# Fitting a nanobody to a bacterial DUF1330 protein

This site on a bacterial DUF1330 domain-containing protein posed a problem of mixed chemistry. Its largely helical surface placed alanine and isoleucine beside arginine, asparagine and histidine, so a binder had to cover nonpolar groups without stranding polar ones away from water.

Target sequence: MAAYLVAFVTAHGLDWFSAYQANVPPIVRKHGGRYLAVPKSIPNAVEILEGMASAPGAIVLFSFPSMPAIKAFLADPNYAPYRNARIAATESTFFAFENDDGASQFLGQ

Starting nanobody (VHH): QLQLVESGGGLVQAGGSMRLSCAASRNIIDMVLGWHRQAPGKQRELVAKIVDTEYLYADSVKGRFTISRDNTKNTVYLQMNSLKVEDTAVYYCAAHDLLEPRNYWGQGTQVTVSS

Predicted starting complex, target first:
């Protein structure tokens, strides 16, 4: 069973990013997380294919073993300085969901 | 559950100052706190936010507005100086709980800046 974290990030500046990139991946791994998709560059990483909404500057995809693992990562005190710097430097929206069977009716047919 | 109640809005002359307060029903230490506003016919926009000791301001209010908080009173403030007619809006207090992820909004307080 897996859970997915989807991060929409639009950066107002990039001063936070070097430290984030160096220090956050080990914390993701500590909680059993894996990066599934990481953008090539922060600006212009996302194309709108349908709809009227604005695109974020970047989308990052992760898998984790469970929803509790995602929540534990987000609440990790070691993540907090990097999380807070990102939040202050970006407009970010994080979504998460569990893969608990919805696709099996489409894939295992 | 978190309740947010704004106060301090009203009518003010252009060039004047006003301070908004937002009382939270519990501890705000591990939260992203912010002020948003919505003018008639416009979408709601971020004015300012604070997390721990980091903060961000909309370009339109930089140098004029200051967000702050008092964790002992569970209160967040928006000091608005050099007010312009364009600042007229309903101002909403917002919070995001970082440990139990959830968004909370106040009911809003009207700020009207007259020429």

All structures and outcomes came from a computer model's assessment of each variant, and none was measured. Numbering runs sequentially along each chain, without an antibody scheme.

At the start, binder Val32 in CDR1 and Lys49 and Val51 in CDR2 gathered around target Ile87. Binder Glu54 and Leu56, also in CDR2, met target Ala88 and His12, while Leu98 and Leu99 in CDR3 met target Arg83 and Ala75. Each design was made from, and compared with, the best so far, called the working design.

## 1. K49R and Y55R

With K49R and Y55R in CDR2, the nanobody ranked far worse, and neither change was kept. Binder Lys49 had hydrogen-bonded to the target backbone at Ile87 and Thr90, whereas Tyr55 only grazed target Ala88. The variant could not be placed reliably, so its contacts offered no explanation.

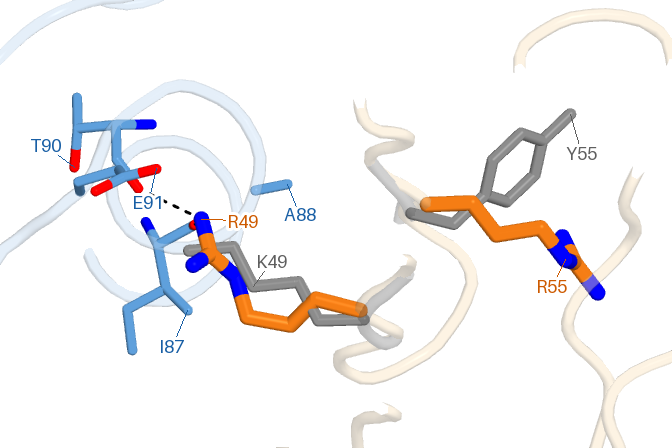
K49R and Y55R near target Ile87, Ala88 and Thr90, with old side chains gray, new ones orange and target residues blue. The close-ups each come from a single predicted structure, whose polar contacts are dashed; only those that persist from model to model count as bonds in the text.

## 2. D52R

The CDR2 change D52R had a large negative predicted effect and was dropped. Binder Asp52 had made only glancing contact with target Asn84, and the variant's pose was uncertain. Reversing the charge may have introduced repulsion from nearby target Arg83.

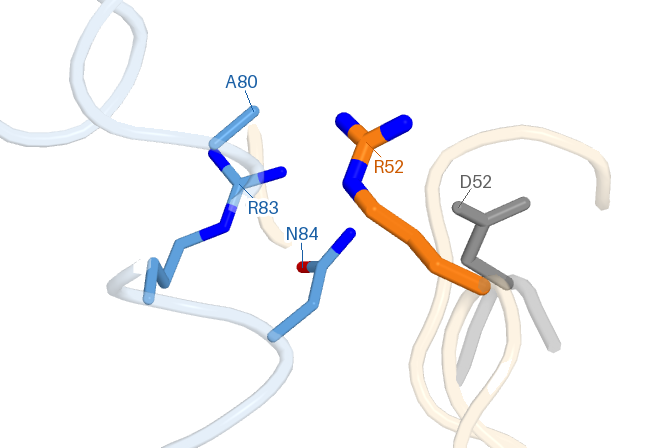
D52R laid onto the earlier pose, beside target Ala80, Arg83 and Asn84.

## 3. V32W and V51S

Combining V32W and V51S gave a much poorer predicted binder, which was set aside. Both valines had rested on target Ile87, with Val51 also meeting target Asn84. No dependable pose emerged, but tryptophan may have crowded this cluster, or serine may have supplied too little nonpolar surface.

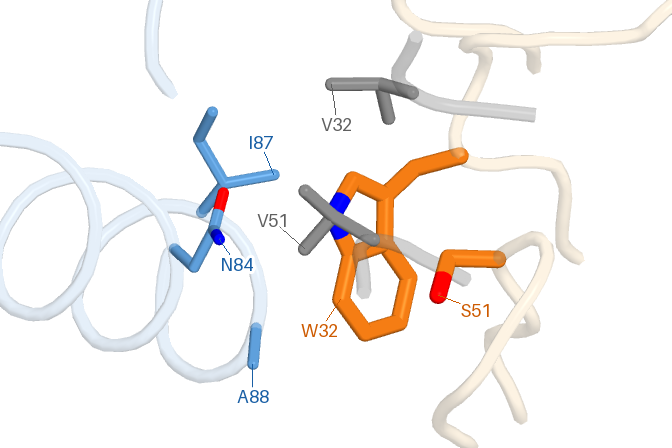
V32W and V51S beside target Asn84, Ile87 and Ala88.

## 4. V32F and E54V

V32F with E54V ranked far worse, leaving the working design unchanged. Binder Val32 had lain against target Ile87, and Glu54 against target Ala88. The new contacts were unresolved. A ring at position 32 was again a possible burden, although its effect could not be separated from that of E54V.

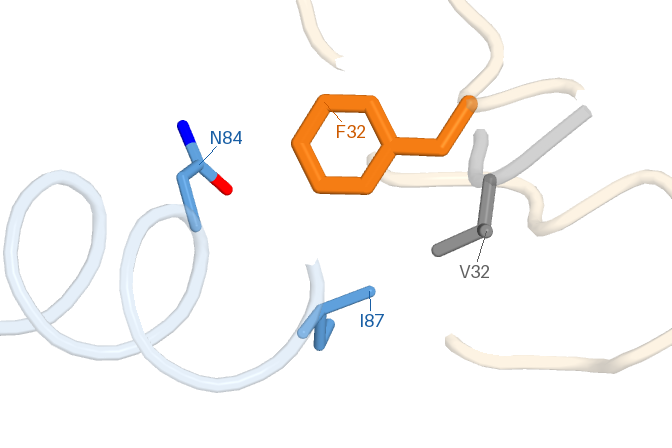
V32F beside target Asn84 and Ile87.

## 5. D52N

D52N made the nanobody less likely to bind, by the model, and was not retained. Asparagine preserved the approximate shape of binder Asp52, which had brushed target Asn84, but removed its charge. Although the pose was uncertain, a smaller penalty for neutralization than for reversal suggested that negative charge mattered here.

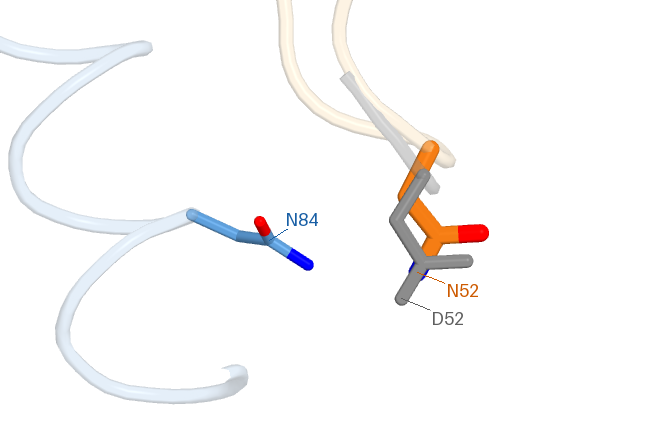
D52N beside target Asn84.

## 6. V51L, Y55L and L56S

The predicted effect of V51L, Y55L and L56S was strongly negative, and all were discarded. The original CDR2 residues had met target Asn84 and Ile87, Ala88 (lightly) and His12, respectively. Without a trustworthy new pose, added bulk at position 51 could not be distinguished from lost bulk at the others as the cause.

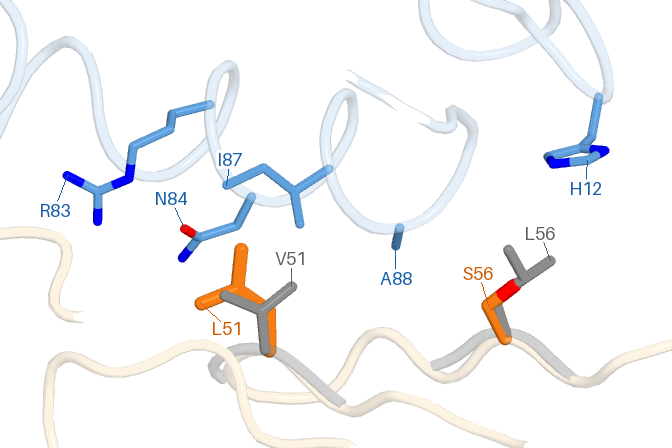
V51L and L56S laid onto the earlier pose, near target His12, Asn84 and Ile87.

## 7. D52K and L99K

Introducing D52K and L99K produced a far poorer predicted binder, so the start remained the working design. The model found no convincing arrangement. One lysine reversed the charge near target Asn84, and the other replaced a leucine lying on target Ala75, whose methyl group could offer a charge little compensation. Either might have been costly.

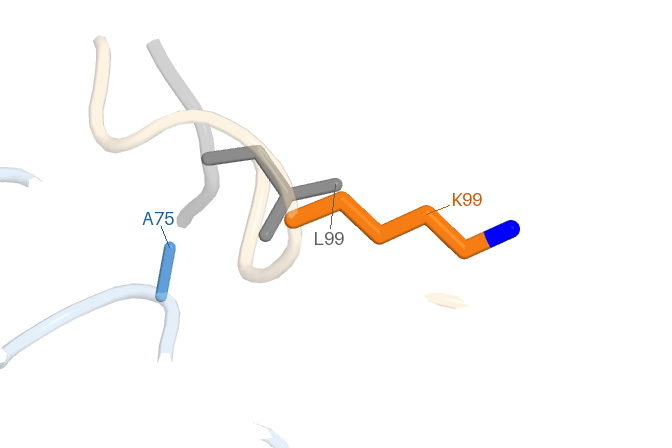
L99K beside target Ala75.

## 8. P101F

With P101F in CDR3, the nanobody ranked far better and became the working design. Binder Pro101 had made no consistent target contact, whereas Phe101 lay against target Lys71 and Leu74. Leucine and the hydrocarbon stem of lysine both suit an aromatic ring, so the gain probably came from covering more nonpolar surface. Removing proline may also have let the loop adjust.

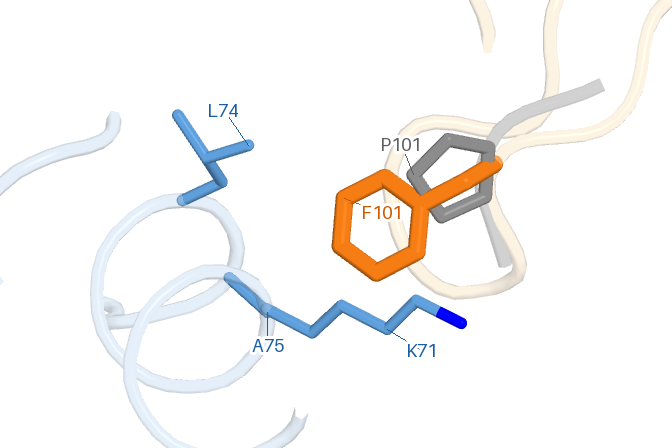
P101F beside target Lys71, Leu74 and Ala75.

## 9. L98F and F101L

L98F together with F101L had a large negative predicted effect, and the pair was dropped. Binder Phe98 kept the contact with target Arg83 and added Ile87, while Leu101 still reached target Lys71 and Leu74. The contacts alone therefore did not explain the loss. Position 98 may have accommodated a ring poorly, or leucine at 101 may have covered its patch less fully.

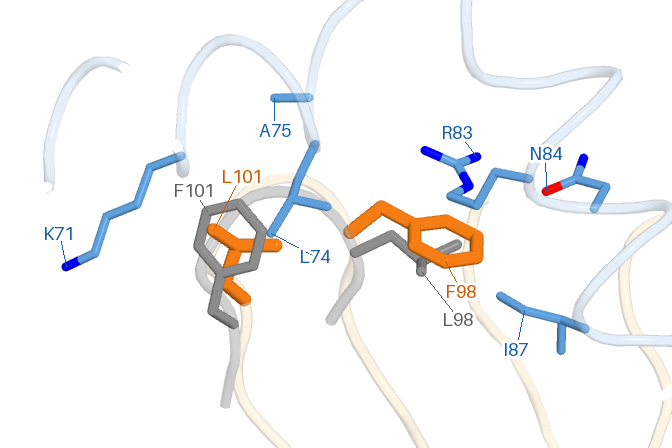
L98F and F101L near target Lys71, Leu74, Arg83 and Ile87.

## 10. Y55T and L56R

Y55T and L56R gave a better predicted binder, and both joined Phe101 in the working design. Where binder Leu56 had simply leaned on target His12, Arg56 also hydrogen-bonded to it and reached target Ala88. Binder Thr55 gave up tyrosine's faint contact with that alanine. Arginine's long stem and polar tip plausibly supplied the gain, though neither change was tested alone.

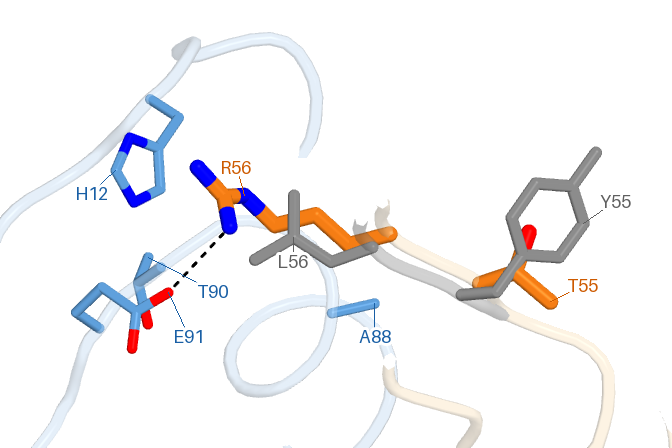
L56R and Y55T near target His12, Ala88, Thr90 and Glu91.

## 11. D52Y, R56Q and F101L

The design carrying D52Y, R56Q and F101L was far less likely to bind, by the model, and was set aside. It removed the acid near target Asn84, the arginine bonded to target His12 and the ring on target Lys71 and Leu74. Its pose was unreliable, and the loss could not be divided among the changes.

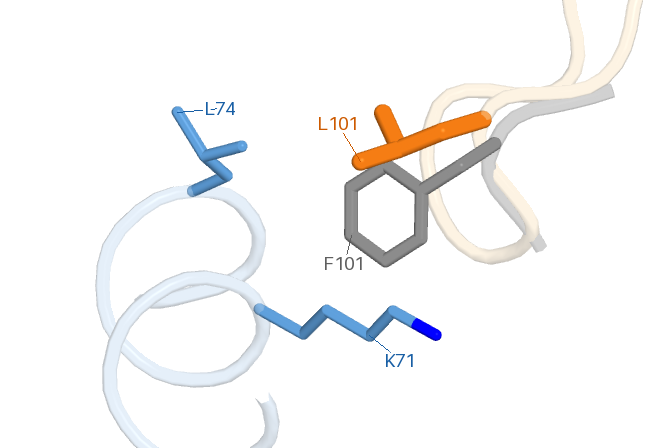
F101L laid onto the earlier pose, beside target Lys71 and Leu74.

## 12. L98W

L98W alone ranked worse, so leucine stayed. Binder Leu98 had contacted target Arg83, and Trp98 spread onto target Leu74, Ala75 and Ile87 as well. However, binder Leu99 lost its contact with target Ala75. The large ring apparently gained surface at its neighbor's expense, illustrating how a residue can touch more of the target without improving the whole interface.

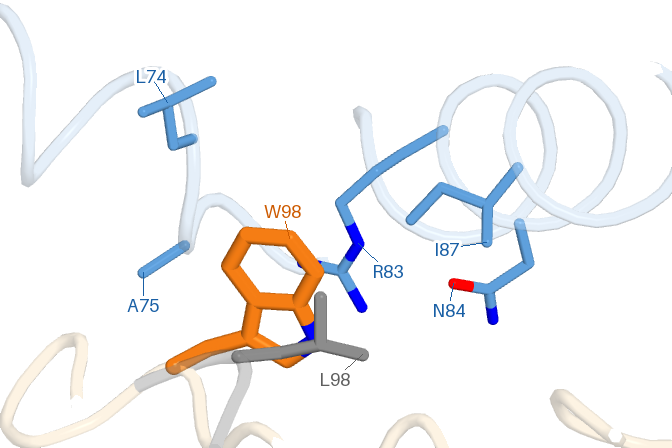
L98W among target Leu74, Ala75, Arg83 and Ile87.

## 13. V32N, L98K and F101D

Together, V32N, L98K and F101D had a strongly negative predicted effect and were discarded. They put polar or charged groups where nonpolar side chains had met target Ile87, Arg83, and the Lys71 and Leu74 patch. No reliable pose resulted, but the cost of stripping water from such groups was a plausible cause.

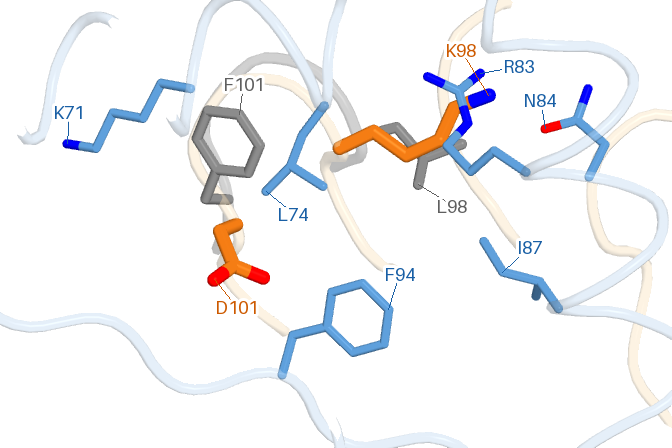
F101D and L98K laid onto the earlier pose, near target Lys71, Leu74 and Arg83.

## 14. D30N, M31F and E54L

D30N, M31F and E54L made the nanobody more likely to bind, by the model, and all entered the working design. CDR1 positions 30 and 31 had no lasting target contact before or after. Binder Glu54 had met only target Ala88, whereas Leu54 also covered target Asn84 and Ala85. Leucine probably suited this alanine-rich helix better, although indirect help from CDR1 remained possible.

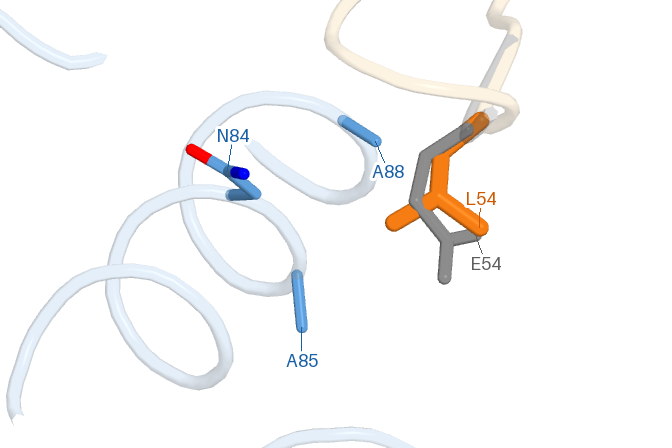
E54L beside target Asn84, Ala85 and Ala88.

## 15. L98F and E100R

Pairing L98F with E100R yielded a poorer predicted binder, and neither was retained. Binder Phe98 extended beyond target Arg83 to Leu74, Ala75 and Ile87, and binder Leu99 again lost target Ala75. The resemblance to L98W suggested crowding. Position 100 had no stable target contact with either residue, but its charge reversal could also have contributed.

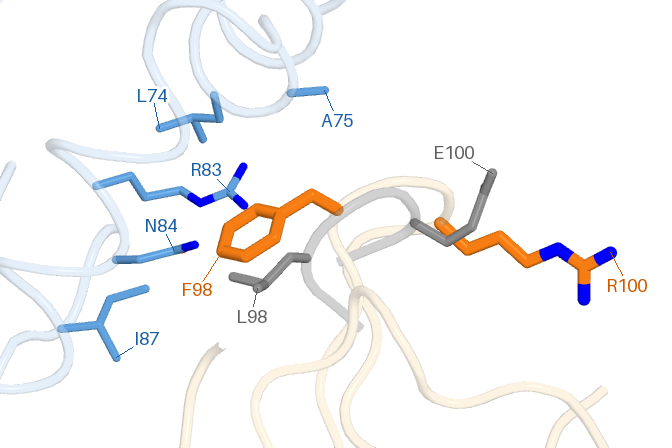
L98F and E100R with target Leu74, Ala75, Arg83 and Ile87.

## 16. K49Y and L54S

With K49Y and L54S, the design ranked far worse and was dropped. Binder Tyr49 preserved hydrogen bonding to the target backbone at Ile87 and Thr90 and rested against Ile87. Binder Ser54, however, merely skimmed target Ala88, surrendering leucine's broader coverage, and binder Arg56 lost that alanine. Reduced packing along the helix was a likely cause, though tyrosine may have carried its own cost.

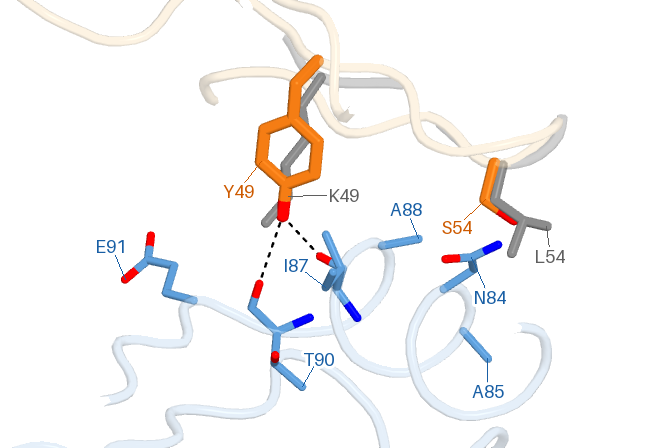
K49Y and L54S near target Asn84, Ala85, Ile87, Ala88 and Thr90.

## 17. V32F, L54T and R56I

V32F, L54T and R56I produced a much poorer predicted binder, leaving the working design in place. Binder Phe32 still met target Ile87, but Thr54 and Ile56 touched only target Ala88. Their lost contacts with target Asn84, Ala85 and His12, including the hydrogen bond, probably outweighed a new contact between binder Lys49 and target Ala88. The ring at 32 may have added to the penalty.

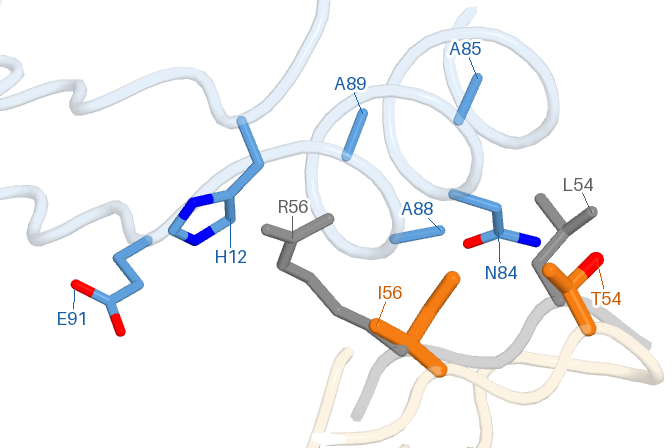
R56I and L54T near target His12, Asn84, Ala85 and Ala88.

## What the target wanted from a binder

Design 14 was the best overall, carrying D30N, M31F, E54L, Y55T, L56R and P101F. It ranked far better than the start, and its interface was predicted with confidence.

Final sequence: QLQLVESGGGLVQAGGSMRLSCAASRNIINFVLGWHRQAPGKQRELVAKIVDTLTRYADSVKGRFTISRDNTKNTVYLQMNSLKVEDTAVYYCAAHDLLEFRNYWGQGTQVTVSS

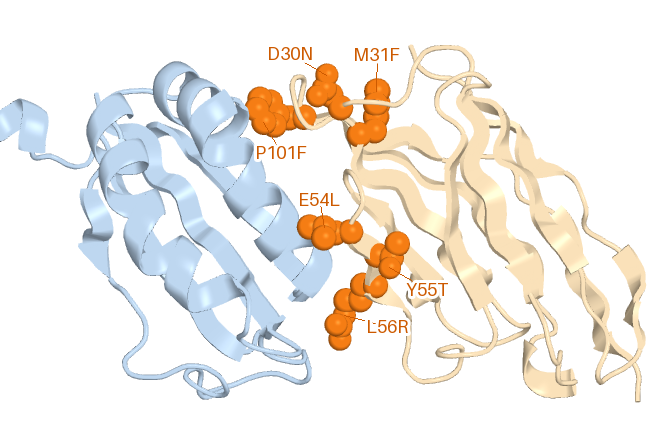
The final complex, with the target pale blue, the binder pale orange and side chains that differ from the start as orange spheres.

The predictions favored compact nonpolar residues at binder positions 32 and 51 around target Ile87, with binder Lys49 donating hydrogen bonds to the adjacent target backbone. In CDR3, they favored phenylalanine at 101 against target Lys71 and Leu74, the only gain traced to a single change, and leucines at 98 and 99 against target Arg83 and Ala75.

In CDR2, the preferred combination placed leucine at 54 across target Asn84, Ala85 and Ala88, and arginine at 56 within hydrogen-bonding reach of target His12. Aspartate was favored at binder position 52 despite its minimal contact.

The model disfavored removing that negative charge or enlarging binder Leu98 to tryptophan. On the less direct evidence of combined changes, it also disfavored rings at 32, phenylalanine at 98, small polar residues at 51 or 54, and charges at 98, 99 or 101. Added surface appeared most useful where it left the neighboring packing intact.